The site on this target, an EfeO-type cupredoxin-like domain-containing protein from an unclassified member of the Elusimicrobiota, poses a mixed chemical problem. Its strands and loops set valines, isoleucines and prolines beside lysines and other polar groups, so a binder must cover nonpolar surface while accommodating charge. The binder here is a 122-residue nanobody. All structures and outcomes are computed, so every change in binding is a prediction rather than a measurement.

Target sequence: MNKLWVFFAVLLTVNLANAADMEFTVVAIESEGAKFWIPGSLIVKKGSKVKINRVNAIKSEPNTHGYAIDEFGIKQVIARGEPKAVTFTADKTGLFAIYCHQHPKHIGGQLLVIDK

Starting nanobody: QVQLVESGGGLVQPGGSLRLSCAASGFASPITVAGWYRQAPGKQRELVARFVIFANTWYADSVKGRFTISGDNAKNTVYLQMNSLKPEDTAVYYCNAYDFGSIDTDEVYSYWGQGTQVTVSS

Co-folded model of the target and the binder:
Amino acid sequence: MNKLWVFFAVLLTVNLANAADMEFTVVAIESEGAKFWIPGSLIVKKGSKVKINRVNAIKSEPNTHGYAIDEFGIKQVIARGEPKAVTFTADKTGLFAIYCHQHPKHIGGQLLVIDK
Amino acid sequence: QVQLVESGGGLVQPGGSLRLSCAASGFASPITVAGWYRQAPGKQRELVARFVIFANTWYADSVKGRFTISGDNAKNTVYLQMNSLKPEDTAVYYCNAYDFGSIDTDEVYSYWGQGTQVTVSS
């Protein structure tokens, strides 16, 4: 009765708790002469495992765009047609800049890490 | 195992239509980036159409207005509708898609199908 049911329930409970992890796909686009990542702002809970998939869909030069969040050690260059992923744990609360470290004039975004 | 399988190629008269399908299996993530490429005999493989989530669909100038890429997330399948076909469209057509993997990895994998032959001739 209990051992297989308890084991199954424990496995499901552990997996459901971990299923609260956050995955985003963000795309670099160009619109009306502006270049930016969309969605530009992300919201996660403290302690979340976060995965950000980056795709560069800008057709104009330059071929590359940066994606940086300094507080989490994220700093990657994304070439057109060469997507990248990054994973990290959102282990501190706050509002952190997301920016193109190659092109400081590009429109930036934000990562908000909230408590609960 | 992860794979992409194309279907829907064949022999068609000029001006005709074909719909190619690319069925994905074993991917750990939804398809958010996919493309159709083609390779004619003696030529390099060229990008024909690309889908990227949140971005406008891209088409090569040679196919604009005639080809449409689309998808069905429930079937994990990408399509290429080819209208007003020309002899110059004769090629093997390949689909490509990216699997971004599970939450625990930052590896990105690119997969290709085996290709499907499209022949446009009278």
């Amino acid at each position: 009765m209990n051992k297989l049911w308890v084991f199954f329930a424990v496995l499901l409970t552990v997996n459901l708790a971990n299923a609260a992890d956050m995955e985003f796909t963000v795309v670099a686009i160009e619109s009306e002469g502006a270049k930016f990542w969309i969605p530009g702002s992300l919201i996660v809970k403290k302690g979340s495992k976060v995965k950000i998939n980056r795709v560069n869909a800008i057709k104009s030069e330059p071929n590359t765009h940066g994606y940086a969040i300094d507080e989490f050690g994220i700093k990657q260059v994304i070439a057109r047609g060469e997507p990248k992923a990054v994973t990290f744990t959102a282990d501190k609360t706050g509002l952190f800049a997301i920016y193109c470290h190659q092109h400081p004039k590009h429109i930036g975004g934000q990562l908000l890490v909230i408590d609960k | 195992q992860v794979q992409l399988v194309e279907s829907g190629g064949g022999l068609v008269q000029p001006g005709g239509s074909l719909r190619l399908s690319c069925a994905a299996s074993g991917f750990a993530s939804p398809i958010t980036v996919a493309g159709w490429y083609r390779q004619a005999p003696g030529k390099q493989r060229e990008l024909v159409a690309r889908f990227v989530i949140f971005a406008n669909t891209w088409y090569a100038d040679s196919v604009k207005g005639r080809f449409t890429i689309s998808g069905d997330n429930a079937k994990n399948t990408v399509y290429l509708q080819m209208n007003s076909l020309k002899p110059e469209d004769t090629a093997v057509y390949y689909c490509n898609a990216y699997d971004f993997g599970s939450i625990d990895t930052d590896e990105v994998y690119s997969y290709w199908g085996q290709g499907t032959q499209v022949t446009v001739s009278s």

Numbering runs sequentially along each chain, not by an antibody scheme. At the start, the nanobody's CDR1 and CDR2 cover target Val27, Ile38, Pro39 and Val55. CDR3 hydrogen-bonds through its backbone to target Lys51 and extends over the stretch from Gly81 to Val86. Mutations are always in the nanobody, and each mutant is built on the running best and compared with it.

Against the target, the Thr32His/Asn56Pro form is predicted to perform better than the starting design. In CDR1, Thr32 only grazes target Thr25, whereas the longer histidine rests against it and forms a hydrogen bond. Binder Ile53 also settles onto Thr25. Position 56 in CDR2 has no lasting contact either way, though proline could stiffen the loop, so the credit cannot be divided. Both mutations are carried forward.

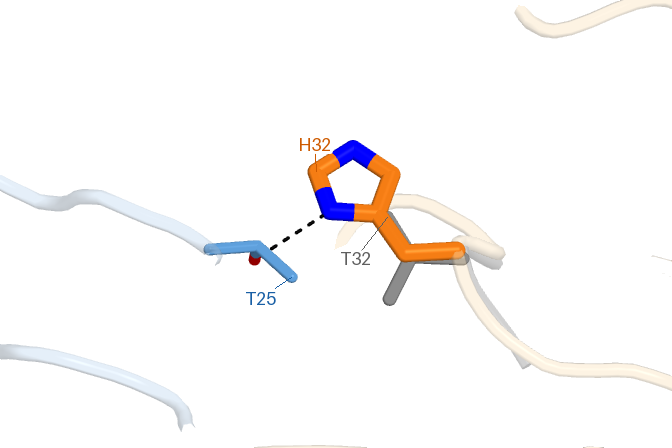
Thr32His beside target Thr25, with the old side chain in gray, the new one in orange and the target in blue. Throughout, dashed lines are the polar contacts of just the one model drawn; the text goes by what most predictions agree on, which may be fewer bonds.

Modelling Tyr98Glu/Asp104Asn suggests much poorer binding. Glu98 in CDR3 still touches target Pro83 but lacks the tyrosine's hydrogen bond to the Gly81 backbone. Asn104 reduces a salt bridge with target Lys49 to a neutral hydrogen bond, and binder Ile53 leaves Thr25. Placing a charge against proline while removing one beside lysine is plausibly costly on both sides. The pair is dropped.

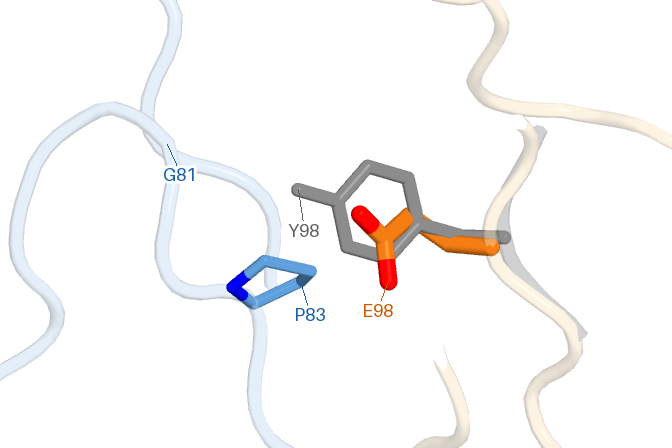
Tyr98Glu with target Gly81 and Pro83.

The predicted change in binding for Phe54Val/Phe100Tyr is a large decrease. Phe54 in CDR2 spans target Val27, Ile38 and Pro39, while the short valine reaches only Val27. Tyr100 in CDR3 keeps the backbone bond to target Lys51 and the contact with Asn53, but gives up Val55 and Pro83. Both positions cover less nonpolar surface, a likely reason for the decline, and neither mutation is kept.

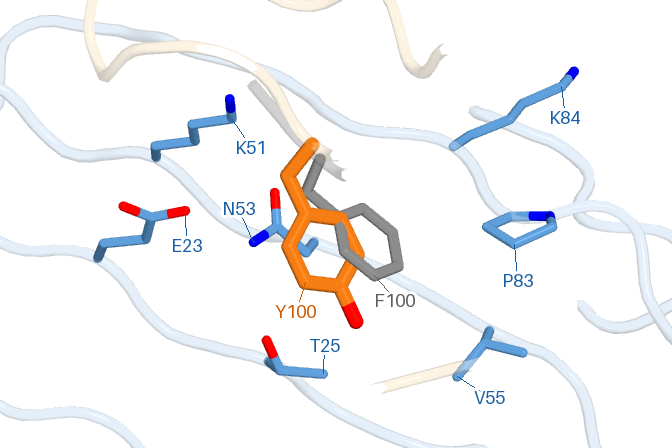
Phe100Tyr among target residues including Lys51, Asn53, Val55 and Pro83.

Taken as a pair, Ala28Tyr/Val52Ile appears to favor binding in the model. Ile52 in CDR2 retains target Val27 and Val55 and, being one carbon larger, also reaches Ala57. That suits a nonpolar patch with room to spare. Position 28 in CDR1 makes no stable contact before or after, so its share is unknown. Both mutations enter the running best.

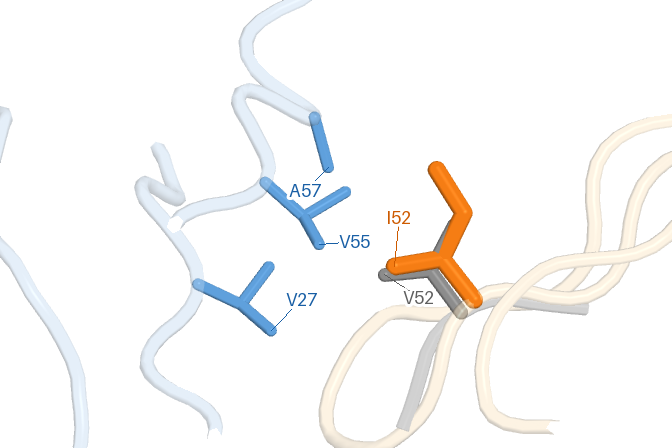
Val52Ile with target Val27, Val55 and Ala57.

Ile53Glu/Ile103Ala is computed to be far looser than the running best, and the model cannot place it reliably, so its new contacts are unknown. Ile53 in CDR2 had rested on target Thr25, and Ile103 in CDR3 had lain across Asp21, Lys49 and Lys51. Lysine's hydrocarbon stem offers packing that alanine may be too short to use. Both isoleucines stay.

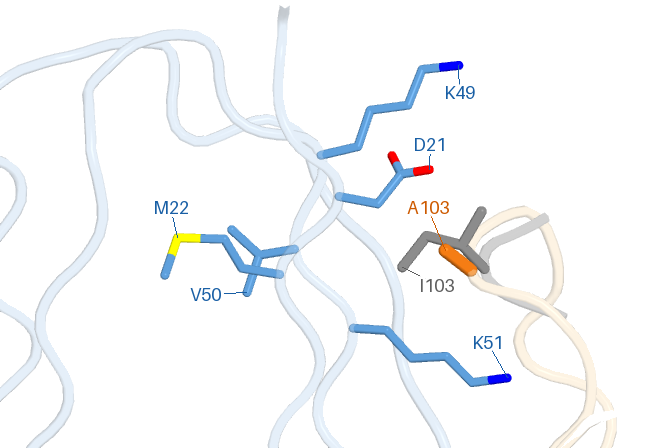
Ile103Ala with target Asp21, Met22, Lys49, Val50 and Lys51.

I'd call Ala55Gln/Ser102His a predicted loss for binding. Gln55 in CDR2 turns glancing contacts into a hydrogen bond with the target's Ala57 backbone and packing against Ala57 and Lys59. His102 in CDR3 preserves the backbone bond to Lys51. However, binder His32 loses its bond to Thr25, Ile52 leaves Val27, and Val33 moves from target Val55 toward Gly81 and Pro83. The local gain seems to come at the expense of the wider fit, and the mutant is set aside.

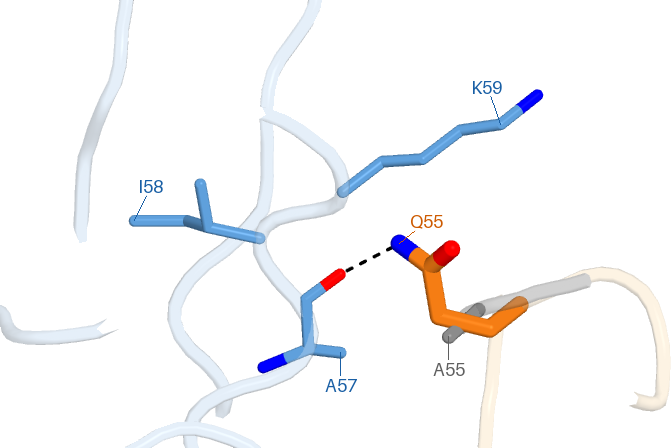
Ala55Gln with target Ala57, Ile58 and Lys59, the old binder superimposed on the new pose.

The Phe54Tyr/Trp58Asp form is expected to outperform the running best. Tyr54 keeps an aromatic ring over target Val27, Ile38 and Pro39. Trp58 in CDR2 only leans on target Lys59, whereas Asp58 keeps that contact and adds a salt bridge. Binder Phe100 also packs against Val55 in this model. Charge pairing is the most visible explanation, although the mutations are not tested apart. Both are carried forward.

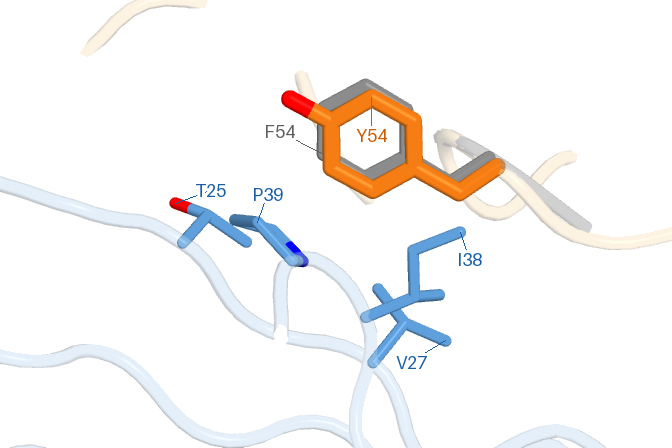
Phe54Tyr with target Thr25, Val27, Ile38 and Pro39.

Modelling Ile52Asn/Tyr54Arg points to much weaker binding. Asn52 stays near target Val55 and Ala57 but loses Val27. Arg54 finds a hydrogen bond to the Thr25 backbone and abandons the patch the ring covered, while binder Phe100 loses Val55. Polar side chains appear poorly matched to this hydrophobic surface, and the pair is discarded.

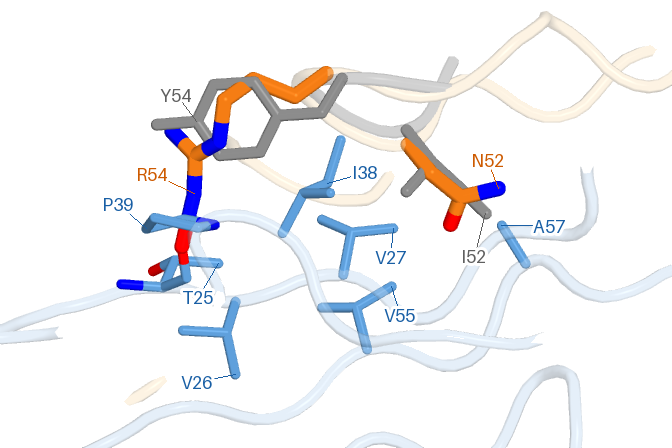
Ile52Asn and Tyr54Arg with target Thr25, Val27, Ile38, Pro39, Val55 and Ala57.

For Val33Ile/Thr105Tyr, the computed change in binding is a decrease. Ile33 in CDR1 adds target Pro83 to its contact with Val55, and Tyr105 in CDR3 keeps the backbone bond to Lys51. Meanwhile binder Phe100 loses Val55 and Asp106 loses Ala85. The extra bulk may displace these neighbors, and the running best stands.

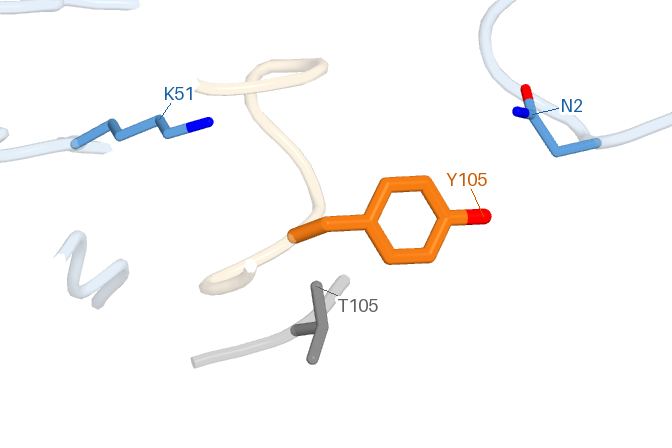
Thr105Tyr with target Asn2 and Lys51.

Together, Ile52Lys/Phe100Pro appears to disfavor binding strongly in the model, which finds no dependable arrangement for the complex. Lysine would bring a charge to the nonpolar patch at target Val27 and Val55. Proline removes the ring that covered Asn53, Val55 and Pro83, and restricts a backbone that bonded to Lys51. Either could be responsible, and neither is kept.

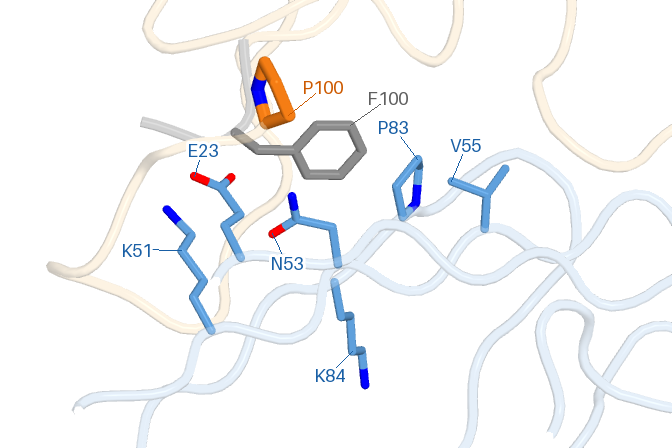
Phe100Pro, superimposed on the earlier design's pose, with target Lys51, Asn53, Val55 and Pro83.

Tyr98Ile/Thr105Glu is probably indistinguishable from the running best in predicted binding. Ile98 packs against target Pro83 without the bond to Gly81. Glu105 keeps its backbone bond to Lys51 but forms no salt bridge. The Gly81 bond therefore looks dispensable here, unless the glutamate offsets its loss. The running best is unchanged.

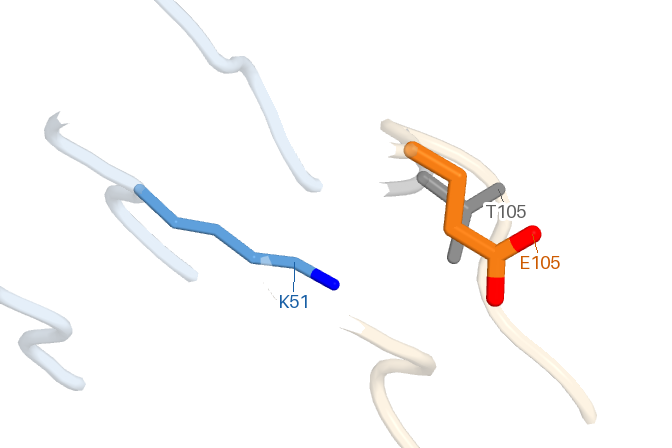
Thr105Glu beside target Lys51.

I'd count Tyr54Met/Val108Ile as a predicted setback. Ile108 in CDR3 meets the same target residues as valine: Pro83, Lys84 and Ala85. Met54 keeps Val27 but exchanges Ile38 and Pro39 for Ile29. The binder shifts, taking His32 off Thr25 and Val33 off Val55, and bringing its Arg50 near the like-charged target Arg80. A flexible chain may not seat CDR2 as a ring does. The pair is dropped.

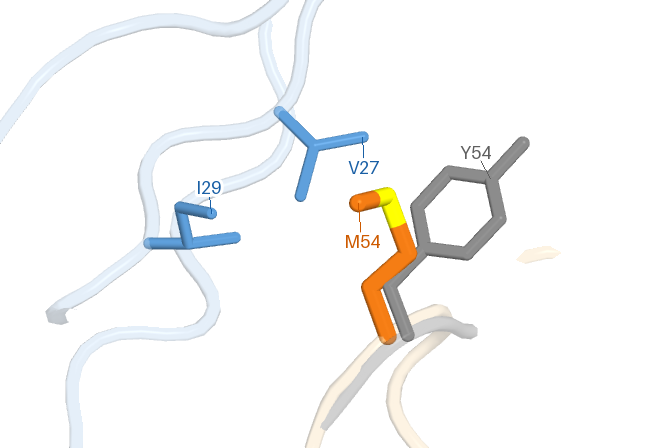
Tyr54Met with target Val27 and Ile29, the old binder superimposed on the new pose.

The Asp58Asn/Gly101Leu form is predicted to bind less well than the running best. Asn58 still touches target Lys59 but cannot make the salt bridge. Leu101 in CDR3 retains the backbone bond to Lys51, and binder Ile103 picks up Val50. The missing charge is the clearest loss, though replacing glycine may also strain the loop. Neither mutation is adopted.

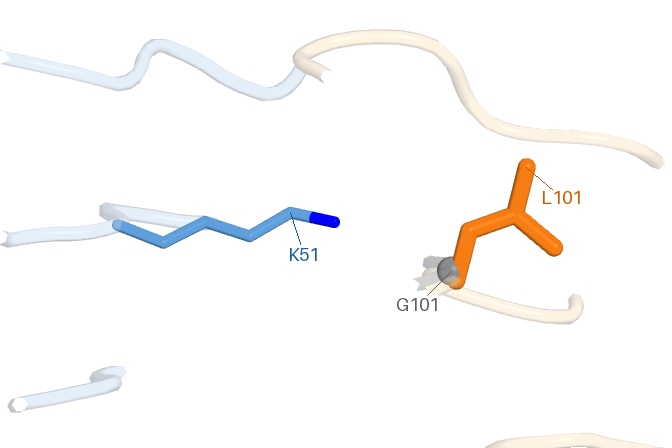
Gly101Leu beside target Lys51.

Modelling Phe100Tyr/Gly101His suggests poorer binding. Tyr100 again loses target Val55 and Pro83, and His101 lacks glycine's bond to Lys51. The pose moves: binder Tyr28 now bonds to target Glu23, but His32 loses its bond to Thr25, Val33 leaves Val55 and Ile52 leaves Val27. This part of CDR3 may have little room for larger groups. The running best holds.

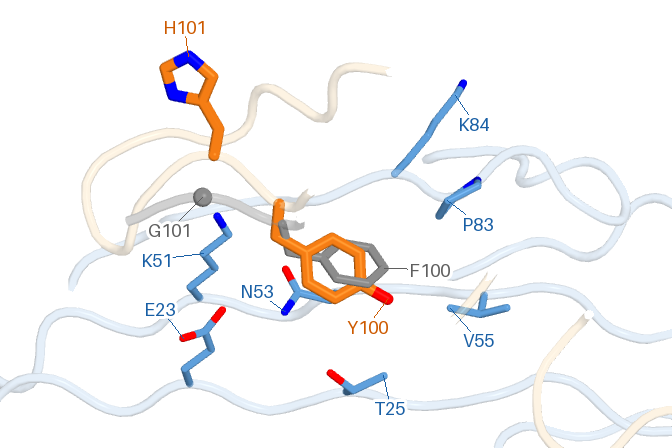
Phe100Tyr and Gly101His with target Glu23, Thr25, Lys51, Asn53, Val55 and Pro83.

With Tyr54Phe/Asp106Asn, computed binding decreases. In the running best, Asp106 in CDR3 lies on target Ala85 and Val86 and hydrogen-bonds to Thr87, including its backbone. Asn106 retains only Val86, perhaps because an amide is a weaker acceptor than a carboxylate. Phe54 touches only Val27 here, although it reached Ile38 and Pro39 in the starting design, so the missing hydroxyl is not a sufficient explanation. The pair is not retained.

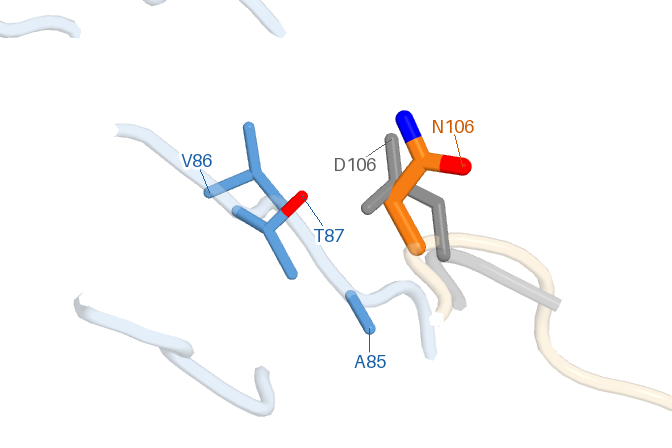
Asp106Asn with target Ala85, Val86 and Thr87.

In combination, Tyr54Leu/Ile103Val appears unfavorable for predicted binding. Like methionine, Leu54 touches target Val27 and Ile29 while missing Ile38 and Pro39. Val103 keeps Asp21 but trades Lys49 and Lys51 for Glu23. The His32 bond to Thr25 goes, as do the contacts of Val33 with Val55 and Ile52 with Val27. Hydrophobicity without the original shape seems insufficient, and both mutations are dropped.

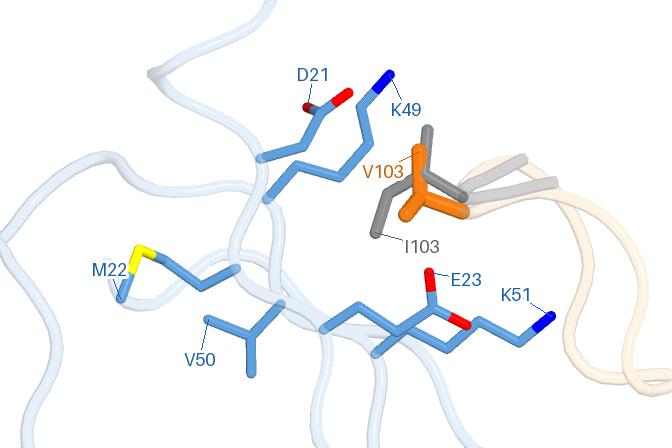
Ile103Val with target Asp21, Glu23, Lys49 and Lys51.

Asp58Gly/Asp104Ile is probably looser than the running best, according to the model. Gly58 scarcely reaches target Lys59, Ile104 has no persistent partner, and binder Phe100 loses Val55. The salt bridges to Lys59 and Lys49 both disappear, consistent with these lysines preferring acidic partners. The aspartates stay.

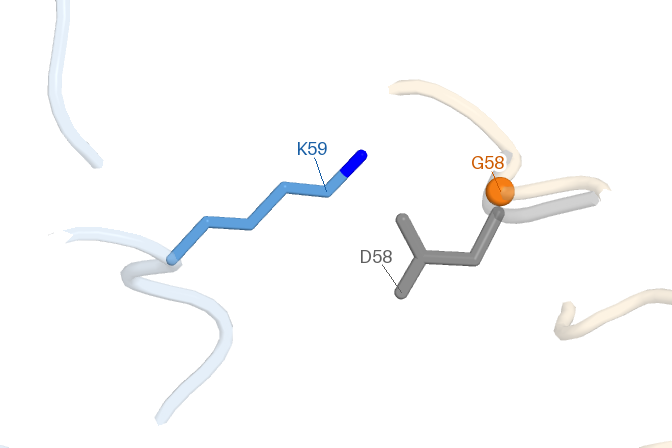
Asp58Gly beside target Lys59.

I'd call Ala55Pro/Tyr98Thr a step down in expected binding. Pro55 only brushes target Ala57, and Thr98 keeps Pro83 without the Gly81 bond. Since the Ile98 mutant lacked that bond at no net cost, the wider rearrangement may matter more. As with Gln55, binder His32 loses its Thr25 bond, Val33 leaves Val55 and Ile52 leaves Val27. The mutant is set aside.

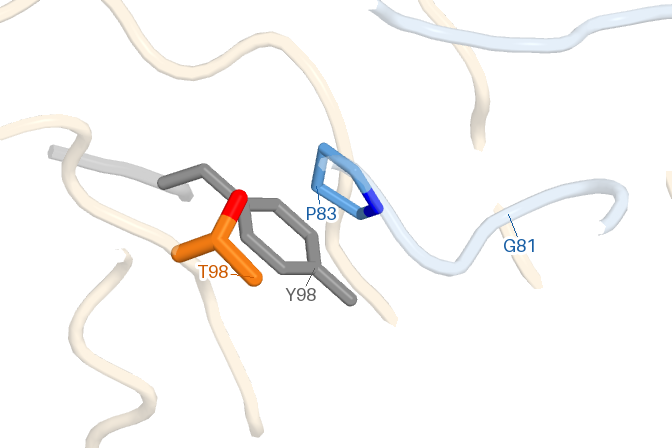
Tyr98Thr with target Gly81 and Pro83.

Against the target, the Val33His/Phe100Tyr form is predicted to perform worse than the running best. His33 still meets target Val55, though with a more polar side chain. Tyr100 keeps Lys51, Asn53 and Pro83 but once more misses Val55, and binder Tyr98 loses its bond to Gly81. The added hydroxyl may fit poorly here, although it is never tested alone. Neither mutation is kept.

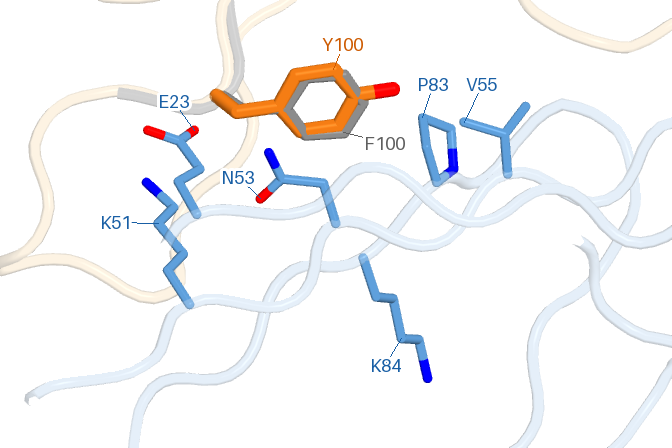
Phe100Tyr with target Glu23, Lys51, Asn53, Val55, Pro83 and Lys84.

The best design overall carries Ala28Tyr/Thr32His/Val52Ile/Phe54Tyr/Asn56Pro/Trp58Asp. It is predicted to bind far better than the starting nanobody, and its interface is modelled with confidence.

Final nanobody: QVQLVESGGGLVQPGGSLRLSCAASGFYSPIHVAGWYRQAPGKQRELVARFIIYAPTDYADSVKGRFTISGDNAKNTVYLQMNSLKPEDTAVYYCNAYDFGSIDTDEVYSYWGQGTQVTVSS

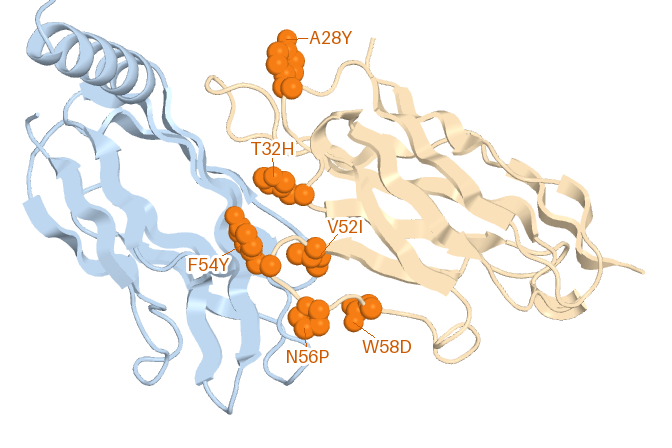
The whole final complex, with the target in pale blue, the binder in pale orange and side chains that differ from the start as orange spheres.

The predictions favor a closely fitted nonpolar center, with the caveat that every mutation was tested in a pair. On the binder, that means Val33 and Ile52 against target Val55, an aromatic ring at 54 over Val27, Ile38 and Pro39, and phenylalanine at 100 across Asn53, Val55 and Pro83. Around this center they favor His32 bonding to target Thr25, Ile103 along Lys49 and Lys51, and aspartates at 58, 104 and 106 facing Lys59, Lys49 and Thr87. CDR3 should keep its backbone bonds to Lys51, with glycine at 101, and an uncharged, sizeable side chain at 98 against Pro83.

The predictions argue against polar residues at 52, nonaromatic ones at 54, tyrosine or proline at 100, a shorter side chain at 103, and removing the acidic partners of the lysines. They also favor leaving alanine at 55 and avoiding added bulk that wins a local contact while pulling CDR1 and CDR2 away from target Thr25, Val27 and Val55.